Refining an antibody Fv against antibiotic biosynthesis monooxygenase

The target, an antibiotic biosynthesis monooxygenase from Hyphomicrobiales: MSAAKIYLDGYLDIPPDRREDVLSALPKHVELTLAEPGCLKFEVVESTEIAGRLLVSEIFVDQAAFEAHQTRNRASDWFRITAGIERHFEVREG

The starting Fv: VH: QVQLVQSGAEVKKPGASVKVSCKASGYNITLFNLNWMRQAPGQGLEWMGWINAYDGQTKYADKFQGRVTFTLDTSISTAYMELSRLRSDDTAVYYCARKGPFEPFFLYWGQGTLVTVSS VL: DVVMTQSPLSLPVTLGQPASISCRSSQSLPKYSPTENLHWYLQKPGQSPQLLIYKVSIRASGVPDRFSGSGSGTDFTLKISRVEAEDVGVYYCMQYRNGYRTFGQGTKLEIK

Predicted starting complex, target first:
Amino acid sequence: MSAAKIYLDGYLDIPPDRREDVLSALPKHVELTLAEPGCLKFEVVESTEIAGRLLVSEIFVDQAAFEAHQTRNRASDWFRITAGIERHFEVREG
Amino acid sequence: QVQLVQSGAEVKKPGASVKVSCKASGYNITLFNLNWMRQAPGQGLEWMGWINAYDGQTKYADKFQGRVTFTLDTSISTAYMELSRLRSDDTAVYYCARKGPFEPFFLYWGQGTLVTVSS
Amino acid sequence: DVVMTQSPLSLPVTLGQPASISCRSSQSLPKYSPTENLHWYLQKPGQSPQLLIYKVSIRASGVPDRFSGSGSGTDFTLKISRVEAEDVGVYYCMQYRNGYRTFGQGTKLEIK
């Protein structure tokens, strides 16, 4: 039996004065996340409707892969660069 | 159902610290920001900050920066708020509250924890 | 910082009469939201606060239609068309901006 996949969808809103730094850091964050063994999808795109909003869509093969991602993320430059930016995520098992 | 159950009342002396717990049930505590508020006797609500369990990010209201720390123990689905160097004007009921996934308002509130600071 | 100013702070009302509570912010609501980010809570005596109205005008689940919210920019209003005994408590507006929340001082509604 395959373990349930983990799906994450949501957004974060980047303040204008932090936009350049966050967007500059984003490609590396995506690259590192896609290199994680259990990452099946990791997309972060700018909203065309709401200025400053990043839309996030993630899929991990199982809970363990998702938790490994959370651990790596906490130690990453992305975590530091996006400090204090509130996440608005919904997570479900599939 | 989603429930947030807080630890019992505390009596502390000035200069001490207090650690209030907020145990979550009915949802995975790692999925949502948990916010802390307080309410001094006869006063209004005051936002203290939040912790995002997903990645450990925190934000503290300026008034509490340097004195408050939010932590999580995900193994027991419990969040903590620790306030240090207590003063008598820290006497208040402290609340934890959870937002919905996409919106910043609070859907679920703990029952409150009275912290009394007196000499 | 954003300051939220409520008026009145004390609101004695006769049963069955309308009530109106004002909330004014020192700055326009955050530009990061697609809608106004002002919300209303009711704290009944001896209870934790509970969500009453969100996004300016949307009633939370179970909230009677005698409650309504309106406003934009810096000025917001909560109205109760006919006050009932269970409406007693303290009403708070709350705004959200850049991860920060700020409550108004509260309006204590009492039956006179």

The site centres on a target loop, Ala83 to Arg87, and the following strand, His88 to Glu93, with another strand and helices nearby. Numbering is sequential along each chain; binder residues are marked VH or VL, and all others are the target's. Each step mutates the parent, the best design so far. All structures and binding effects here are computed rather than measured, and may be mistaken.

1. How would you summarise the effect of VH lysine 99 to glutamine with VH proline 101 to serine? Prediction: reduced binding. VH Lys99 lies against Glu86 and hydrogen-bonds to His88, whereas glutamine bonds only to Glu86. VH Ser101 keeps proline's backbone hydrogen bond with Phe89. Losing a positive charge beside Glu86 may hurt, though this step cannot separate the mutations.

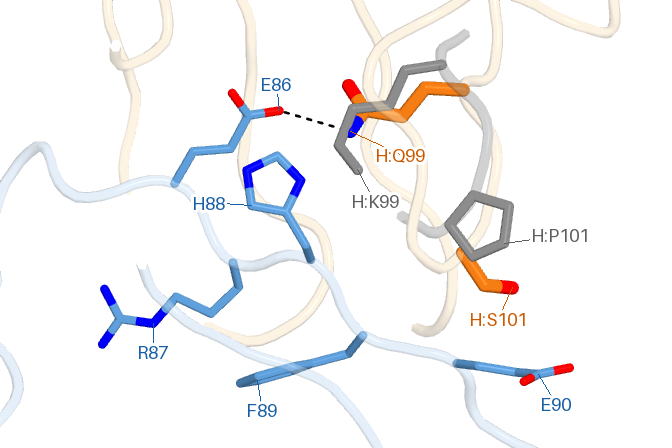
VH lysine 99 to glutamine and proline 101 to serine near Glu86, His88 and Phe89, with old side chains gray, new ones orange and target residues blue. The close-ups each come from a single predicted structure, whose polar contacts are dashed; only those that persist from model to model count as bonds in the text.

2. Does affinity rise or fall with VH glutamine 57 to tryptophan and VH lysine 59 to threonine? Prediction: it falls. Both original side chains hydrogen-bond to the target's backbone, glutamine at Phe79 and Gly84, lysine at Gly84. Tryptophan merely rests on Ala83 and Gly84, and threonine hardly reaches Gly84. This exposed backbone seems to favor long, polar partners.

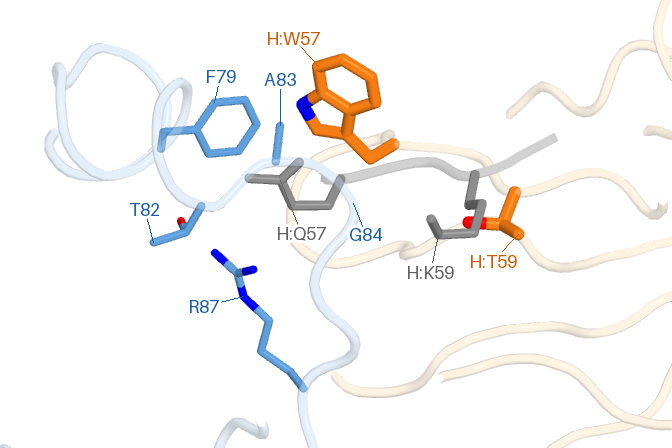
VH glutamine 57 to tryptophan and lysine 59 to threonine near Phe79, Ala83 and Gly84.

3. What is the likely effect of VL glycine 99 to serine? Prediction: likely a gain in binding. Glycine only grazes Glu86, while serine sits against it and hydrogen-bonds to the backbone of Gly84 and Glu86. A small polar side chain appears to suit this loop, and the mutation is carried forward.

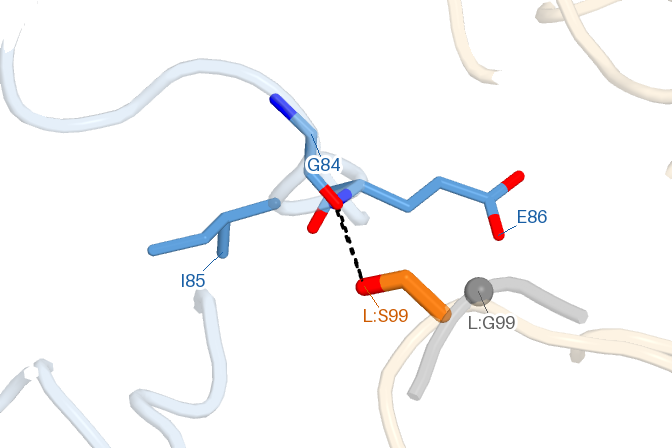
VL glycine 99 to serine beside Gly84, Ile85 and Glu86.

4. Would three VH mutations, tryptophan 50 to leucine, tyrosine 54 to lysine and glutamine 57 to methionine, be a gain or a loss? Prediction: a large loss. In the parent, VH Trp50 covers Gly84 to Glu86, VH Tyr54 meets the hydrophobic Leu8, Phe66 and Phe89, and VH Gln57 bonds to target backbone. The variant cannot be placed reliably, so its contacts are unknown.

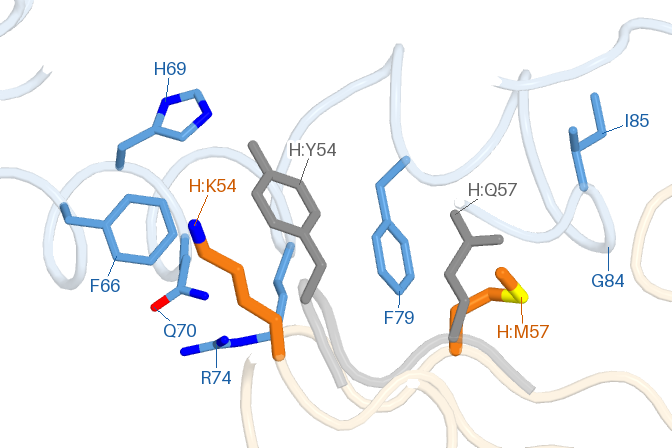
VH tyrosine 54 to lysine and glutamine 57 to methionine, overlaid on the parent's pose near Phe66, Phe79 and Gly84.

5. Does VH tyrosine 54 to methionine improve recognition of the target? Prediction: yes, recognition improves. Methionine gives up tyrosine's hydrogen bonds to Glu58, His69 and Gln70, but nestles against Leu8, Phe66, Gln70 and Phe89. A flexible nonpolar chain may fit this largely hydrophobic patch well enough to outweigh those bonds. This variant becomes the parent.

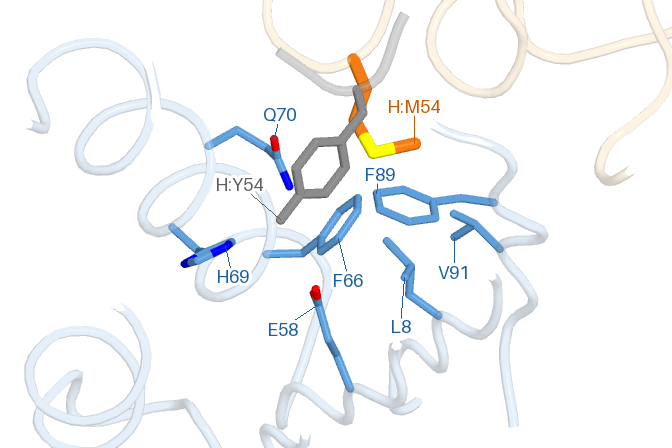
VH tyrosine 54 to methionine among Leu8, Phe66, Gln70 and Phe89.

6. Is binding worse after VH phenylalanine 102 to serine, VH glutamate 103 to asparagine and VL serine 99 to arginine? Prediction: yes, far worse. The mutations remove a ring lying on Gly10 and Glu90 and the serine that holds the target loop; VH Glu103 has no lasting contact to lose. No dependable pose emerges, and the blame cannot be divided.

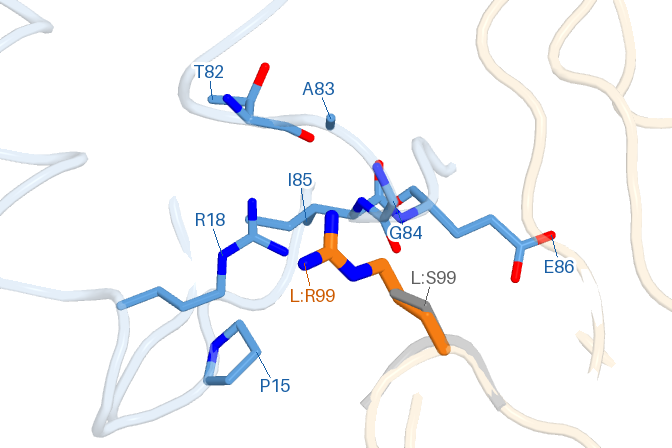
VL serine 99 to arginine, overlaid on the parent's pose near Gly84, Ile85 and Glu86.

7. What is the binding consequence of VH phenylalanine 102 to arginine alone? Prediction: greatly reduced binding. The modelled complex is too uncertain to show new contacts. Gly10, having no side chain, plausibly offers a flat surface that suits a ring better than a long charged group, even with Glu90 nearby.

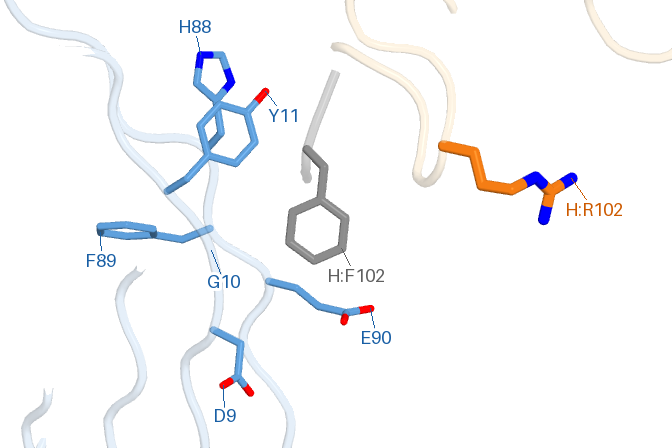
VH phenylalanine 102 to arginine, overlaid on the parent's pose near Gly10, Tyr11 and Glu90.

8. Can you tell whether VH phenylalanine 102 to glycine loses or gains affinity? Prediction: it loses affinity. The backbone hydrogen bond to Tyr11 survives, but the packing against Gly10 and Glu90 goes, as does the bond from VH Pro101 to Phe89. The ring probably both fills space and steadies its own loop.

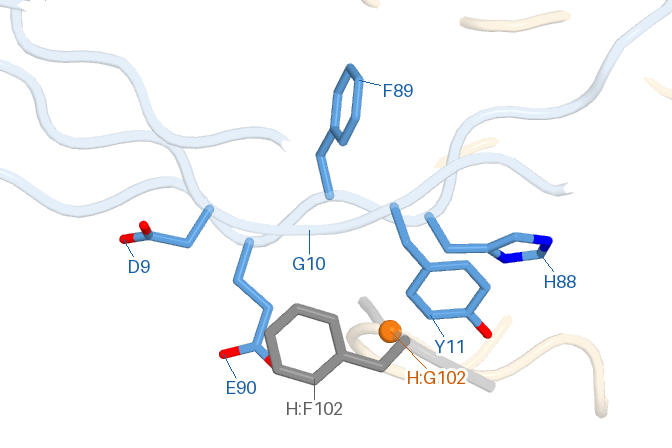
VH phenylalanine 102 to glycine beside Gly10, Tyr11, Phe89 and Glu90.

9. What should we expect from VH asparagine 28 to arginine with VH threonine 58 to isoleucine? Prediction: likely stronger binding. Where asparagine has no stable partner, VH Arg28 forms a salt bridge with Glu93. VH position 58 only brushes Gly84 before and after. The charge pair is a plausible explanation, but neither mutation is tested alone. Both are carried forward.

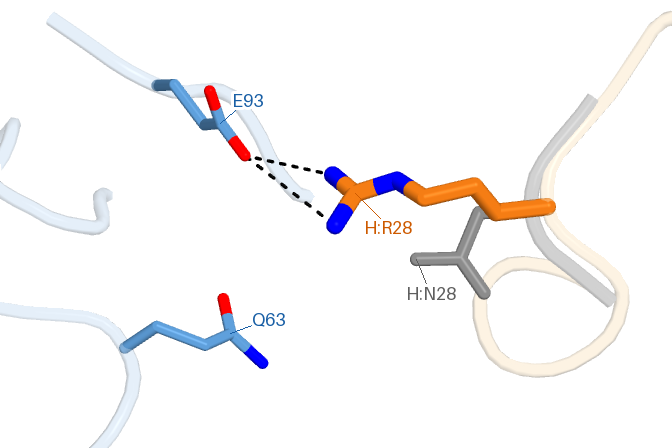
VH asparagine 28 to arginine near Gln63 and Glu93.

10. Would VH leucine 31 to tryptophan be a gain or a loss? Prediction: neither one. Tryptophan extends leucine's contact with Val91 to Arg92 and Glu93, while VH Met54, VH Lys59 and VH Lys99 each lose some packing. The changes may cancel, and the parent stays.

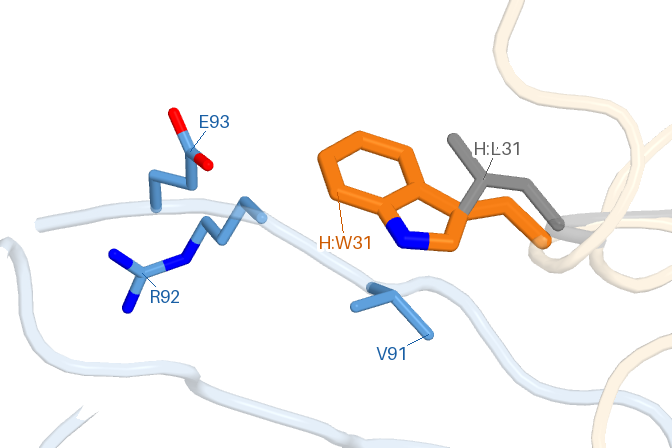
VH leucine 31 to tryptophan along Val91, Arg92 and Glu93.

11. Does VL tyrosine 32 to glycine confer better recognition? Prediction: no, recognition is essentially unaffected. Tyrosine's contact with Ile50 disappears, but VL Pro34 takes it up, and VL Thr35 reaches Tyr11 and Asp13. These neighbours seem to compensate. The mutation is not kept.

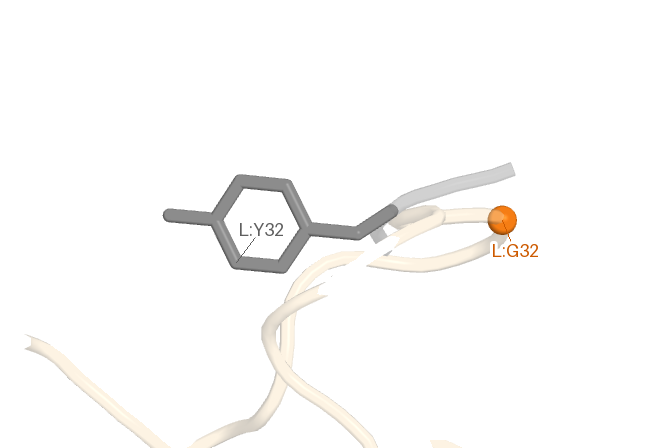
VL tyrosine 32 to glycine, with the parent overlaid on the new pose and no target residue close enough to draw.

12. Is a variant with VH asparagine 35 to arginine, VH methionine 54 to phenylalanine and VH phenylalanine 102 to lysine a poorer binder than the parent? Prediction: yes, much poorer. VH Asn35 scarcely meets Glu86, whereas VH Met54 leans on Phe66, Gln70 and Val91, and VH Phe102 covers Gly10. No trustworthy pose results. Swapping that ring for a positive charge echoes step 7, though all three mutations may contribute.

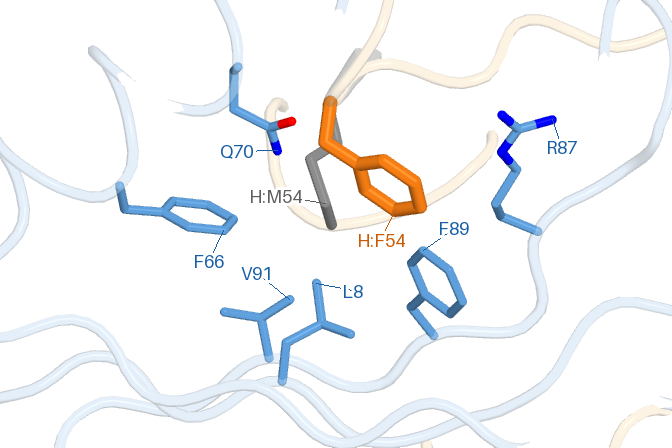
VH methionine 54 to phenylalanine near Leu8, Phe66, Gln70 and Phe89.

13. How would you sum up VH asparagine 52 to aspartate? Prediction: binding is about unaltered. An acid might be expected to pair with Arg87, but both side chains only skim it and no salt bridge forms. The parent stays.

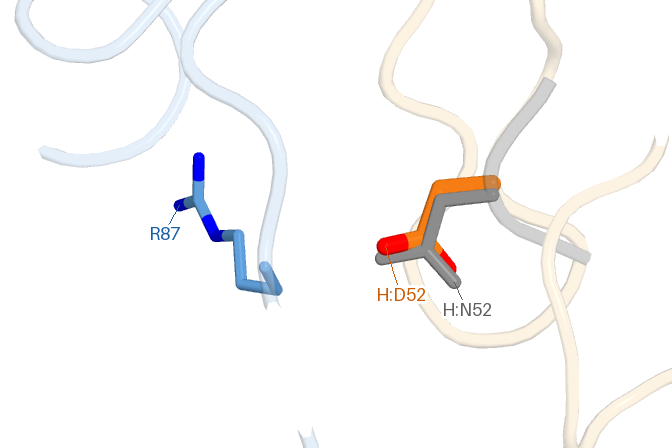
VH asparagine 52 to aspartate beside Arg87.

14. Is affinity lost or gained with VH tryptophan 50 to asparagine, VH proline 101 to isoleucine and VL tyrosine 96 to threonine? Prediction: much is lost. In the parent, these residues span Gly84 to Glu90, with VL Tyr96 hydrogen-bonding to Glu86 and His88. Removing two aromatics may undermine the centre of the interface, but the variant's placement is too doubtful to confirm this.

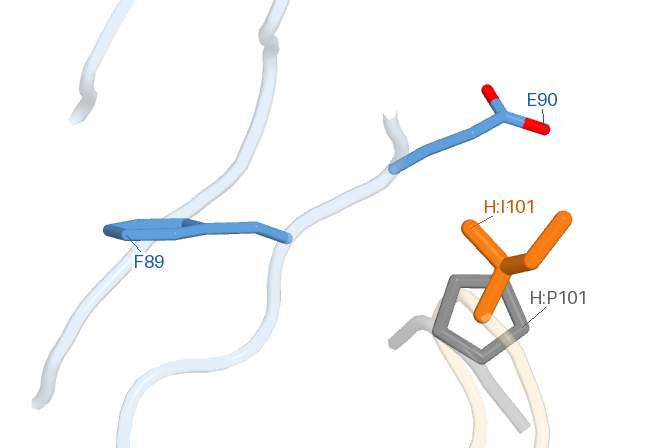
VH proline 101 to isoleucine beside Phe89 and Glu90.

15. What is the likely effect of VH proline 101 to serine by itself? Prediction: likely no real change. Serine preserves the backbone bond with Phe89 and the contact with Glu90. Although the parent differs, this suggests that the loss in step 1 comes from replacing VH Lys99. Proline is retained.

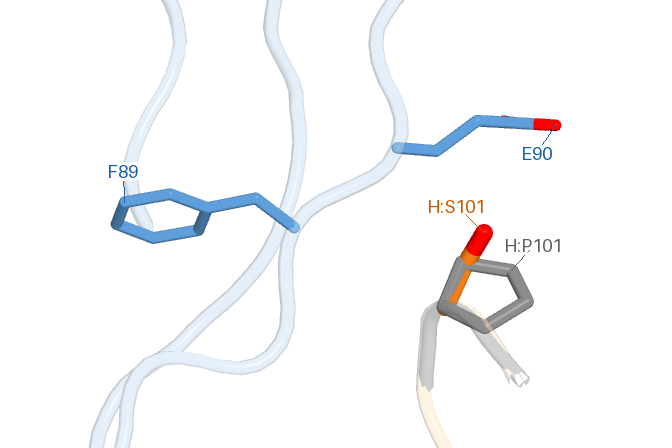
VH proline 101 to serine beside Phe89 and Glu90.

16. Would VH leucine 31 to tryptophan, VH asparagine 52 to isoleucine and VL isoleucine 58 to asparagine together be a gain or a loss? Prediction: a gain. VH Trp31 again spans Val91 to Glu93, and VH Ile52 settles against Glu86 and Arg87, where asparagine makes little contact. VL position 58 has no steady partner either way. Since tryptophan alone is neutral in step 10, the isoleucine's packing may matter, but its share is not isolated. All three are kept.

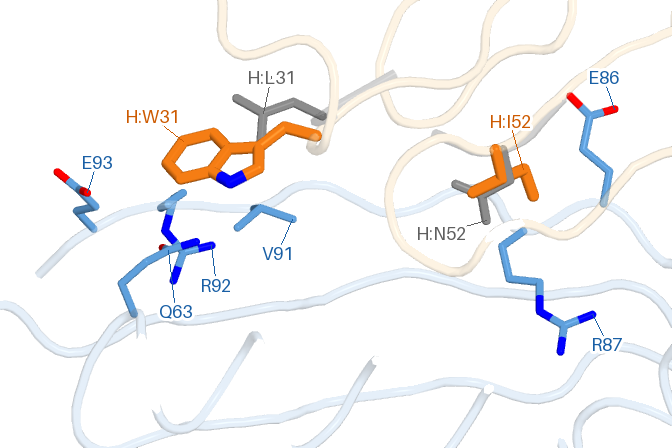
VH leucine 31 to tryptophan and asparagine 52 to isoleucine near Glu86, Arg87 and Val91 to Glu93.

The best design comes from step 16 and is predicted to bind far better than the start: VH: QVQLVQSGAEVKKPGASVKVSCKASGYRITWFNLNWMRQAPGQGLEWMGWIIAMDGQIKYADKFQGRVTFTLDTSISTAYMELSRLRSDDTAVYYCARKGPFEPFFLYWGQGTLVTVSS VL: DVVMTQSPLSLPVTLGQPASISCRSSQSLPKYSPTENLHWYLQKPGQSPQLLIYKVSNRASGVPDRFSGSGSGTDFTLKISRVEAEDVGVYYCMQYRNSYRTFGQGTKLEIK

It carries Arg28, Trp31, Ile52, Met54 and Ile58 in VH, and Asn58 and Ser99 in VL, and its interface is modelled with confidence.

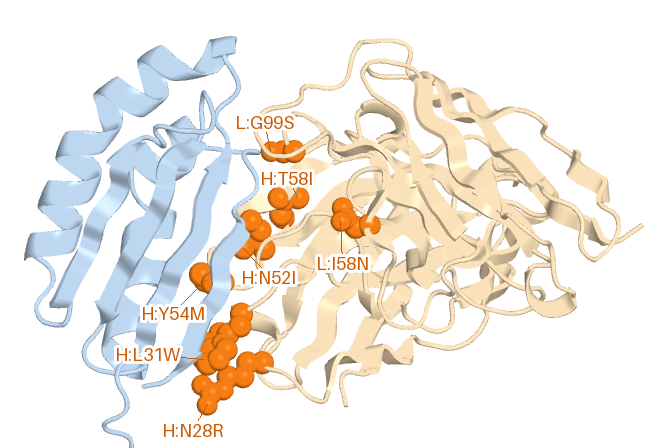
The final complex, with the target pale blue, the binder pale orange and side chains that differ from the start as orange spheres.

What, then, does this target want? Around Glu86 and His88, the predictions favor hydrogen-bond donors and positive charge, supplied by VH Asn33, VH Lys99, VL Tyr96 and VL Arg101. They favor polar partners for exposed backbone, as in VH Gln57 and the small VL Ser99, with VH Trp50 and VH Ile52 covering the loop. They also favor a flexible nonpolar side chain at VH 54, a ring over Gly10 at VH 102, and possibly a positive charge at VH 28 facing Glu93. At VH 101, proline and serine both support the backbone pairing with Phe89.

The predictions argue against a positive charge or glycine at VH 102, against giving up the hydrogen bonds of VH 57 and 59 together, and against replacing several central contact residues at once.